Designing a nanobody against cyanobacterial DNA polymerase subunit beta

This site on DNA polymerase subunit beta from Cyanophyceae poses a problem of mixed chemistry. Hydrophobic side chains, which benefit from burial, lie among glutamates and polar backbone groups, which need water or a hydrogen-bond partner. A binder has to accommodate both.

Target sequence: MLSQPSYESPKSLVISIPEIYQRLNTTAEEIANFCTKWHIAELALFGSVLRDDFRVAGENPSDIDFLFSYLPETNMSLLRRAAMKIELEHLVQRRVDLVLAIEVLESRNPIRRQHILESTKVIYVQG

Starting nanobody (VHH): EVQVVESGGGLVQPGGSLRLSCAASGFPSSSIIIEMGWYRQAPGNQHERVAIIYLLGATNYPDSVKGRFTISRDNAKNTGYLQMNSLKSEDTAVYYCATTLRDSSGRDTRYWGQGTQVTVSS

Predicted structure:
């Protein structure tokens, strides 16, 4: 009874690049411009934005979870991160969670670290 | 003292496969490998980058190896790998690993291995 036909539910099991940008309410060009402005080396998504449990609207819409790294010699102060977060929220028209990758990688919790890295989708690389 | 050591080179027939390894050691746990790359050089030729993997797992390959070579990394072991499939005689070269470390102050330093020979010959 566990054998089933080789049939996939359309679009509910694997999210495509175009569907991701529909959820982001923006374009790859606008994301690239944002990343260039803020000296971001890699920008990735994780969390519900990559899954079929993403809540687009309603009483409690989902945040968009971003993971990022920065170019060398970049001052990554708390004020800069707050400004980046606000601008990114304006760009995607939704609340975001903006997480610095090196802080996750330095975490002593290897299960959380591996879980985040296995469930990410890189959408921007500079260079 | 930081060391980068390649292994896995050798002699293989055309159409064969090899897996190269790049192990980085000798640095404090506060340093992070932000990228690993594989480069190759045949006698009389310039260096060519054949694969790179970045901190978050993005990869890049030149057209000459795209679809045949795959780079990966195991952050727990500070080790990167280059899987080389469908090898051709033109892939014959010394293969070098480059590893870029970011220290706790945000300074990046690149370290090179001594190279491992790959020979594709019938």
């Amino acid at each position: 009874m566990l054998s089933q036909p080789s049939y996939e539910s359309p679009k509910s099991l694997v999210i495509s690049i175009p569907e991701i940008y529909q959820r982001l309410n923006t374009t790859a060009e606008e994301i690239a411009n944002f990343c260039t402005k803020w000296h971001i080396a890699e920008l990735a998504l994780f969390g519900s934005v990559l899954r079929d449990d993403f809540r687009v609207a309603g009483e409690n819409p989902s945040d968009i979870d971003f993971l990022f790294s920065y170019l060398p010699e970049t001052n990554m102060s708390l004020l800069r991160r707050a400004a980046m977060k606000i601008e990114l929220e304006h760009l995607v028209q939704r609340r975001v969670d903006l997480v610095l990758a090196i802080e996750v990688l330095e975490s002593r919790n290897p299960i959380r670290r591996q879980h985040i890295l296995e469930s990410t989708k890189v959408i921007y690389v500079q260079g | 003292e930081v060391q980068v050591v390649e292994s896995g080179g050798g002699l293989v027939q055309p159409g064969g496969s090899l897996r190269l390894s790049c192990a980085a050691s000798g640095f404090p746990s506060s340093s992070i490998i932000i990228e690993m790359g594989w480069y190759r050089q045949a006698p009389g030729n310039q260096h060519e980058r054949v694969a790179i993997i970045y901190l978050l797992g993005a990869t890049n390959y030149p057209d000459s190896v795209k679809g045949r070579f795959t780079i990966s990394r195991d952050n727990a072991k500070n080790t990167g790998y280059l899987q080389m499939n469908s090898l051709k005689s033109e892939d014959t070269a010394v293969y070098y690993c480059a590893t870029t470390l970011r220290d706790s102050s945000g300074r990046d330093t690149r370290y090179w291995g001594q190279g491992t020979q790959v020979t594709v010959s019938s």

Every structure and binding outcome here is a computational prediction, and none comes from experiment. Residues are numbered sequentially along each chain, and CDR1 to CDR3 are the nanobody's binding loops. Each candidate makes substitutions in the parent sequence, meaning the best binder so far.

Q: In the binder's CDR2, Tyr54 rests against target Glu42 and Val125, while Gly57 only grazes Glu42. What consequence do Y54E and G57N together have for binding?

A: Binding is predicted to become weaker, and no reliable bound arrangement emerges. An acid beside target Glu42 could be repelled, and asparagine may fit the loop less easily than glycine, but the two effects cannot be separated.

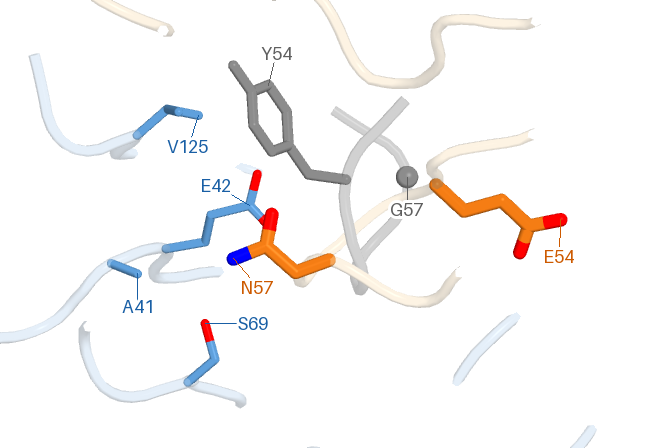
Y54E and G57N near target Ala41, Glu42, Ser69 and Val125, with old side chains gray, new ones orange and target residues blue. In every panel, a dashed line is a polar contact in that particular model; the text counts only contacts that most of the models share.

Q: Binder Tyr54 covers target Glu42 and Val125, and Arg102 in CDR3 hydrogen-bonds to the backbone of target Tyr70. Does Y54L with R102M improve or worsen binding?

A: The pair worsens predicted binding and leaves the binder's placement uncertain. Leucine lacks the broad ring, and methionine cannot reproduce arginine's hydrogen bond. Either loss could be responsible.

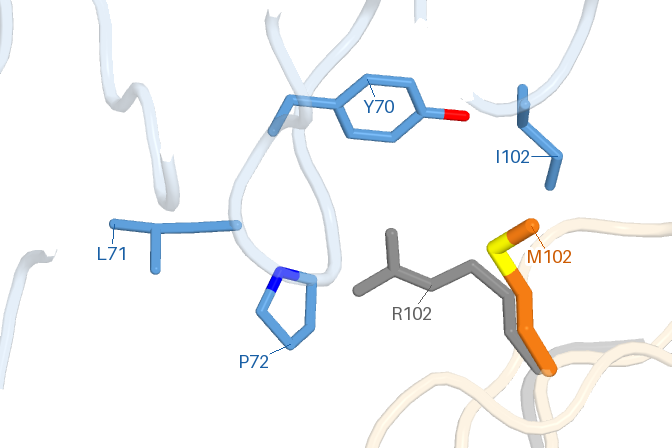
R102M, laid onto the parent's pose, near target Tyr70, Leu71, Pro72 and Ile102.

Q: Binder Gly57 lies just within reach of target Glu42, and Arg102 bonds to target Tyr70. Would you expect G57R with R102M to destabilise the complex?

A: Yes, the complex is predicted to be destabilised, with no dependable contacts to examine. Crowding at position 57 and a missing hydrogen bond at 102 are both plausible causes.

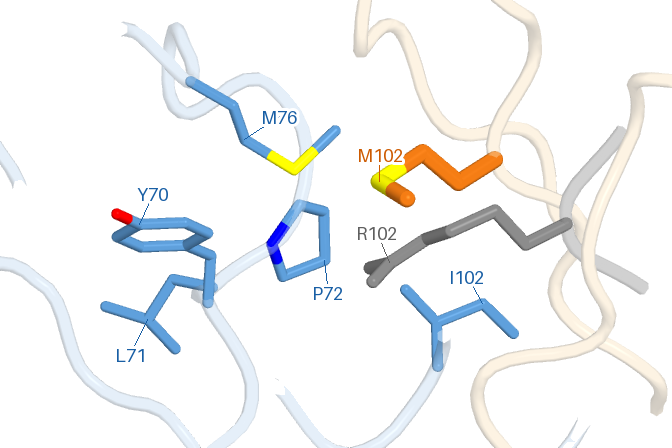
R102M near target Tyr70, Leu71, Pro72, Met76 and Ile102.

Q: Leu56 in CDR2 nestles among target Glu42, Leu67 and Ala101, and makes a backbone hydrogen bond to Glu42. Is L56Y deleterious to binding?

A: Yes, it is predicted to be deleterious. The candidate settles into no clear binding position, perhaps because tyrosine is too long and too polar at its tip for the space leucine fills.

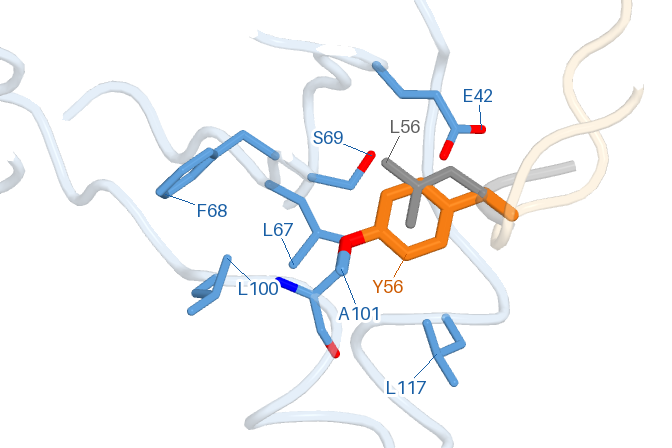
L56Y among target residues including Glu42, Leu67, Phe68 and Ala101.

Q: Leu55 in CDR2 also makes a backbone hydrogen bond to target Glu42, and it leans on target Leu105. What consequence does L55R have?

A: Predicted binding becomes weaker, and the bound geometry is unresolved. Although the target has acids nearby, this side chain meets a hydrophobic part of a helix, where burying a charge is probably costly.

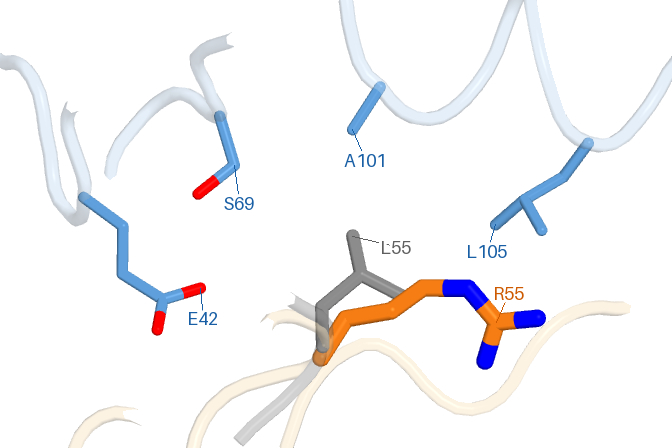
L55R near target Glu42, Ser69, Ala101 and Leu105.

Q: Neither Ser31 in CDR1 nor Ser105 in CDR3 touches the target consistently. Can you tell whether S31D with S105R improves or worsens binding?

A: The pair greatly improves predicted binding, and this candidate becomes the parent sequence. Neither new residue makes a lasting contact. Elsewhere, binder Glu35 now meets target Pro72, and binder Tyr54 reaches target Ala41 and Gln126. An indirect effect on loop shape is possible, though this comparison cannot credit either substitution alone.

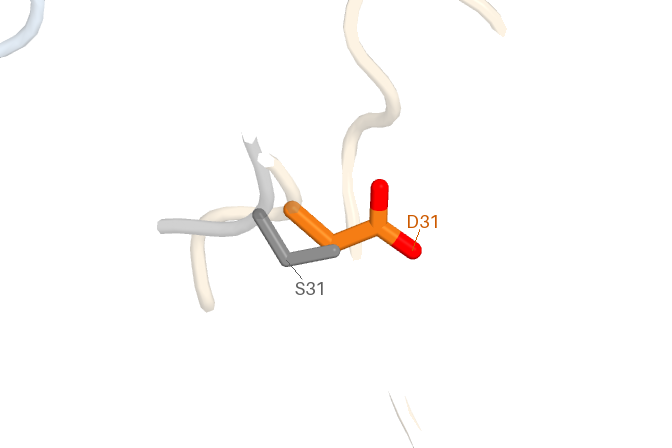
S31D, with no target residue close enough to be drawn.

Q: Binder Arg102 now lies against target Tyr70 and Ile102 while bonding to the Tyr70 backbone. Would you expect R102L to destabilise the complex?

A: Yes, the predicted destabilisation is large. Leucine keeps the contact with target Ile102 but loses Tyr70. Binder Tyr54 parts from target Gln126, binder Thr100 parts from target Pro72, and binder Asp108 comes up against the like-charged target Glu73. Arginine's hydrogen bond may help position CDR3 in a way that hydrophobic contact cannot.

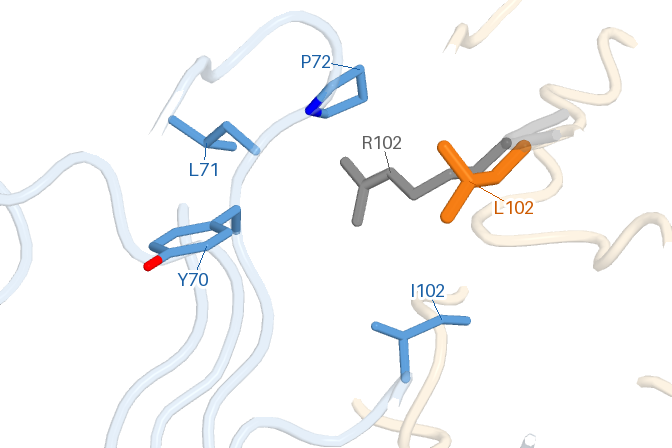
R102L near target Tyr70, Leu71, Pro72 and Ile102.

Q: Asp31 in CDR1 has no persistent partner on the target. Is D31S, which restores the serine while keeping binder Arg105, deleterious?

A: Yes, it is predicted to be strongly deleterious. Serine finds no steady partner either, and binder Glu35, Tyr54 and Leu55 lose their respective contacts with target Pro72, Ala41 and Ser69. Asp31 therefore matters in this background, possibly by shaping CDR1 and the neighbouring loop.

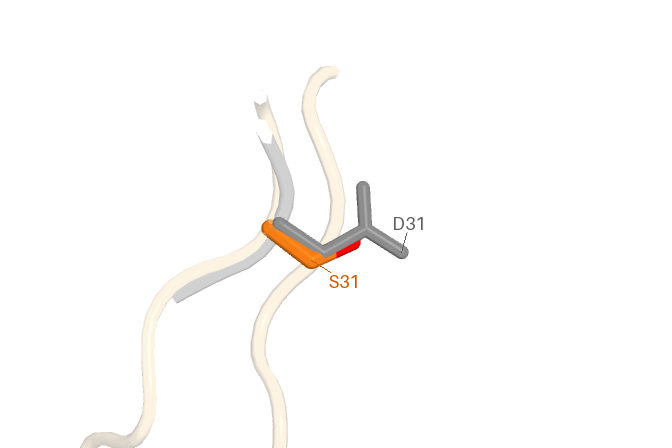
D31S, with no target residue near enough to show.

Q: Binder Arg102 spans target Tyr70 and Ile102 and bonds to the Tyr70 backbone. What consequence does R102S have?

A: Binding is predicted to become weaker. Serine only brushes target Ile102, and binder Asp108 gains a contact with target Glu73. Both a small polar residue and a hydrophobic one fall short, which suggests that this position needs arginine's combination of reach and hydrogen bonding.

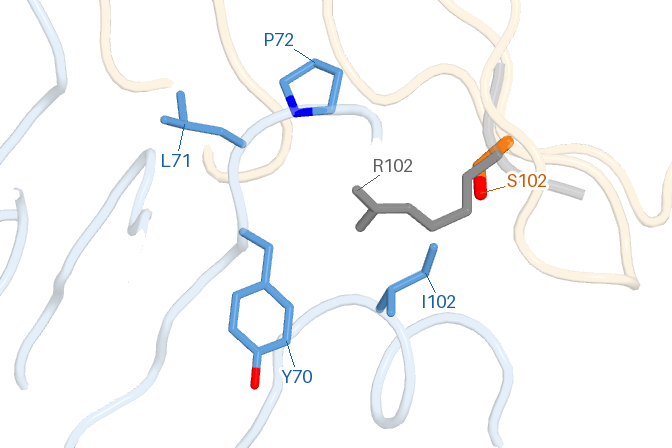
R102S near target Tyr70, Leu71, Pro72 and Ile102.

Q: Asn60 in CDR2 hydrogen-bonds to the backbone of target Gln126 and touches the terminal Gly127. Does N60H improve or worsen binding?

A: It improves predicted binding and joins the parent sequence. Histidine stays against target Gly127, but the bond to Gln126 disappears, as does a backbone bond from binder Gly57 to target Glu42. The contacts do not explain the gain.

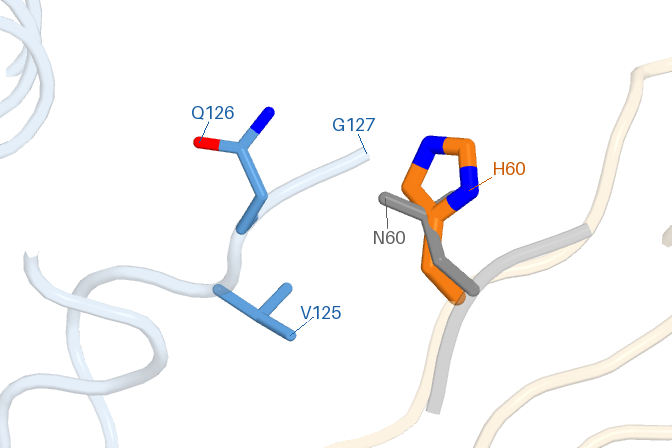
N60H beside target Val125, Gln126 and Gly127.

Q: Glu35 in CDR1 sits against target Pro72. Would you expect E35R to destabilise the complex?

A: Yes, the complex is predicted to be far less stable, and no trustworthy arrangement is found. The longer side chain may crowd the target loop, or the reversed charge may disturb the binder's own loops.

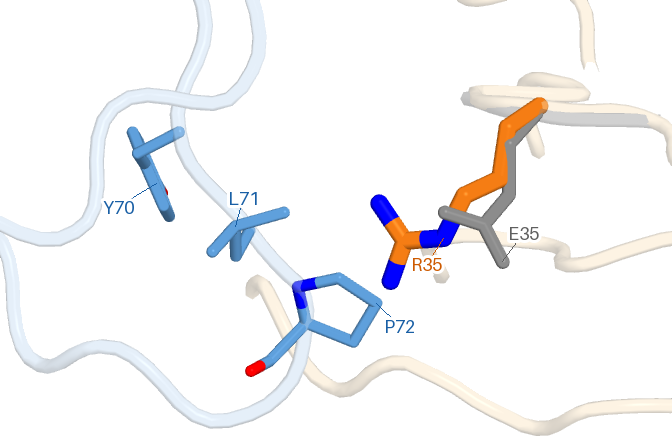
E35R, laid onto the parent's pose, near target Tyr70, Leu71 and Pro72.

Q: Binder Glu35 touches target Pro72. Binder Leu56 fits among target Glu42, Leu67, Phe68 and Ala101, with its backbone bonded to Glu42. Is E35F with L56H deleterious?

A: Yes, the pair is predicted to be highly deleterious, and the binder cannot be placed with confidence. Both substitutions introduce rigid rings that may fit poorly. This agrees with the earlier sensitivity of both positions, although their shares of the loss are unknown.

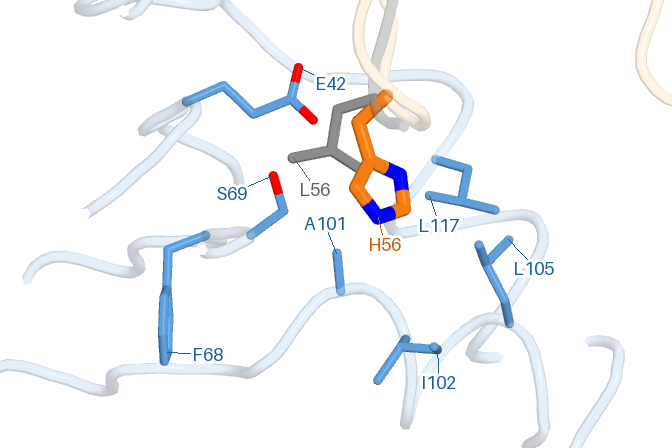
L56H, laid onto the parent's pose, among target residues including Glu42, Phe68, Ala101 and Leu105.

Q: Thr100 in CDR3 also contacts target Pro72. What consequence does T100V have?

A: Essentially none; predicted binding is about the same, and the parent sequence keeps threonine. Valine has a similar branched shape and preserves the contact, so the hydroxyl appears dispensable.

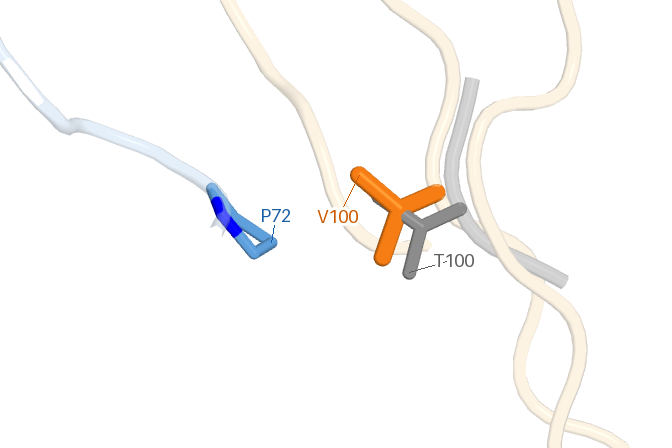
T100V beside target Pro72.

Q: Ser29 in CDR1 makes no regular contact with the target. Can you tell whether S29F improves or worsens binding?

A: It improves computed binding and is carried forward. Phenylalanine makes no regular contact either, and binder Ile34 loses touch with target Pro72. The ring might influence CDR1's conformation, but the contacts leave the improvement unexplained.

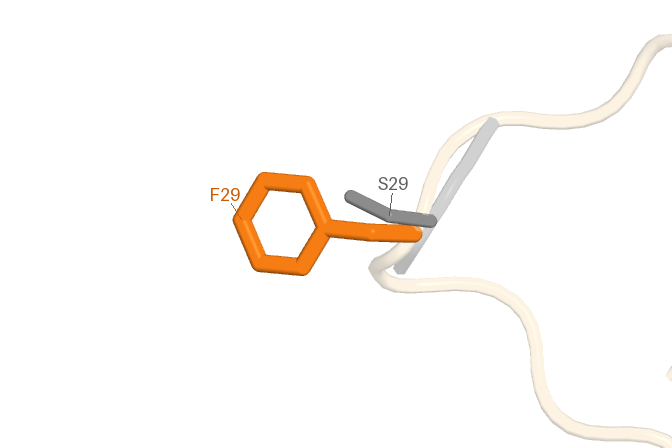
S29F, with no target residue close enough to appear.

Q: Ile32 in CDR1 lies against Ile102 and Glu106 on a target helix. Would you expect I32K to destabilise the complex?

A: No, predicted stability stays about the same, and isoleucine is retained. Lysine touches target Ile102 but forms no salt bridge with Glu106, while binder Arg102 gains a hydrogen bond to the backbone of target Leu71. Lysine's hydrocarbon stem may stand in for isoleucine here.

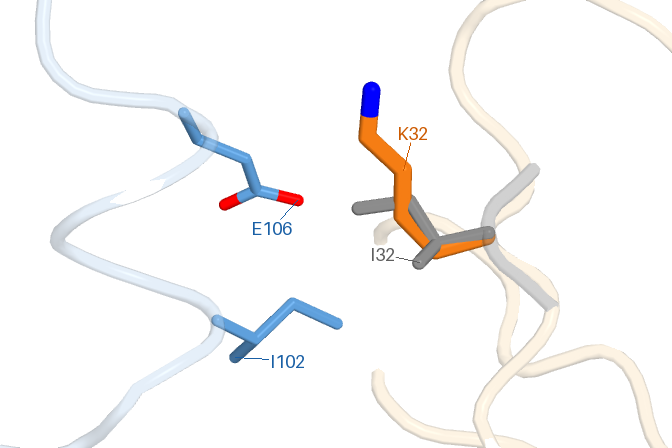
I32K near target Ile102 and Glu106.

The best design overall carries S29F, S31D, N60H and S105R. It is predicted to bind far better than the starting nanobody, and its interface is modelled with confidence.

Final sequence: EVQVVESGGGLVQPGGSLRLSCAASGFPFSDIIIEMGWYRQAPGNQHERVAIIYLLGATHYPDSVKGRFTISRDNAKNTGYLQMNSLKSEDTAVYYCATTLRDSRGRDTRYWGQGTQVTVSS

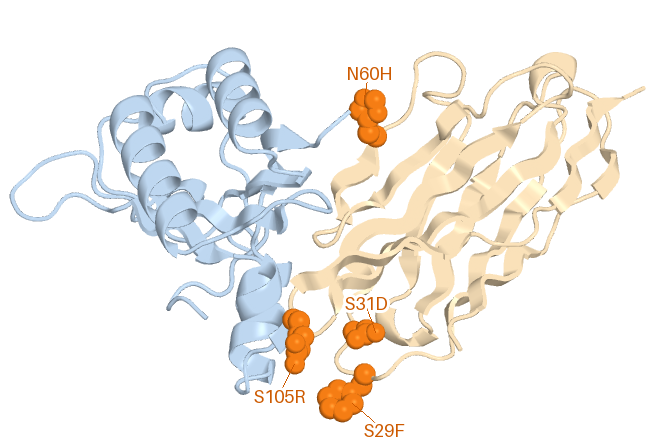
The final complex, with the target pale blue, the binder pale orange and the side chains that differ from the start as orange spheres.

For this target, the predictions favor a CDR2 that combines hydrophobic side chains with backbone hydrogen bonds. Binder Leu55, Leu56 and Ala58 all make backbone bonds to target Glu42, and between them they cover target Leu67, Ala101, Ile102, Leu105, Val122 and Val125. Binder Tyr54 adds a broad aromatic surface and a bond to the backbone of target Gln126, while His60 and framework Arg49 meet target Gly127.

Along the target's strand and loop from Tyr70 to Glu73, the predictions favor a long hydrogen-bond donor, arginine, at binder position 102, with binder Glu35, Thr100 and Asp108 gathered around target Pro72. Valine is tolerated at position 100, and lysine at 32. Asp31 and Phe29 are favored despite lacking steady contacts, whereas the contribution of Arg105 remains uncertain.

The predictions argue against arginine at binder positions 35 and 55, tyrosine at 56, and leucine or serine at 102. Replacing Tyr54 or Gly57 also looks risky, although that evidence comes only from paired substitutions.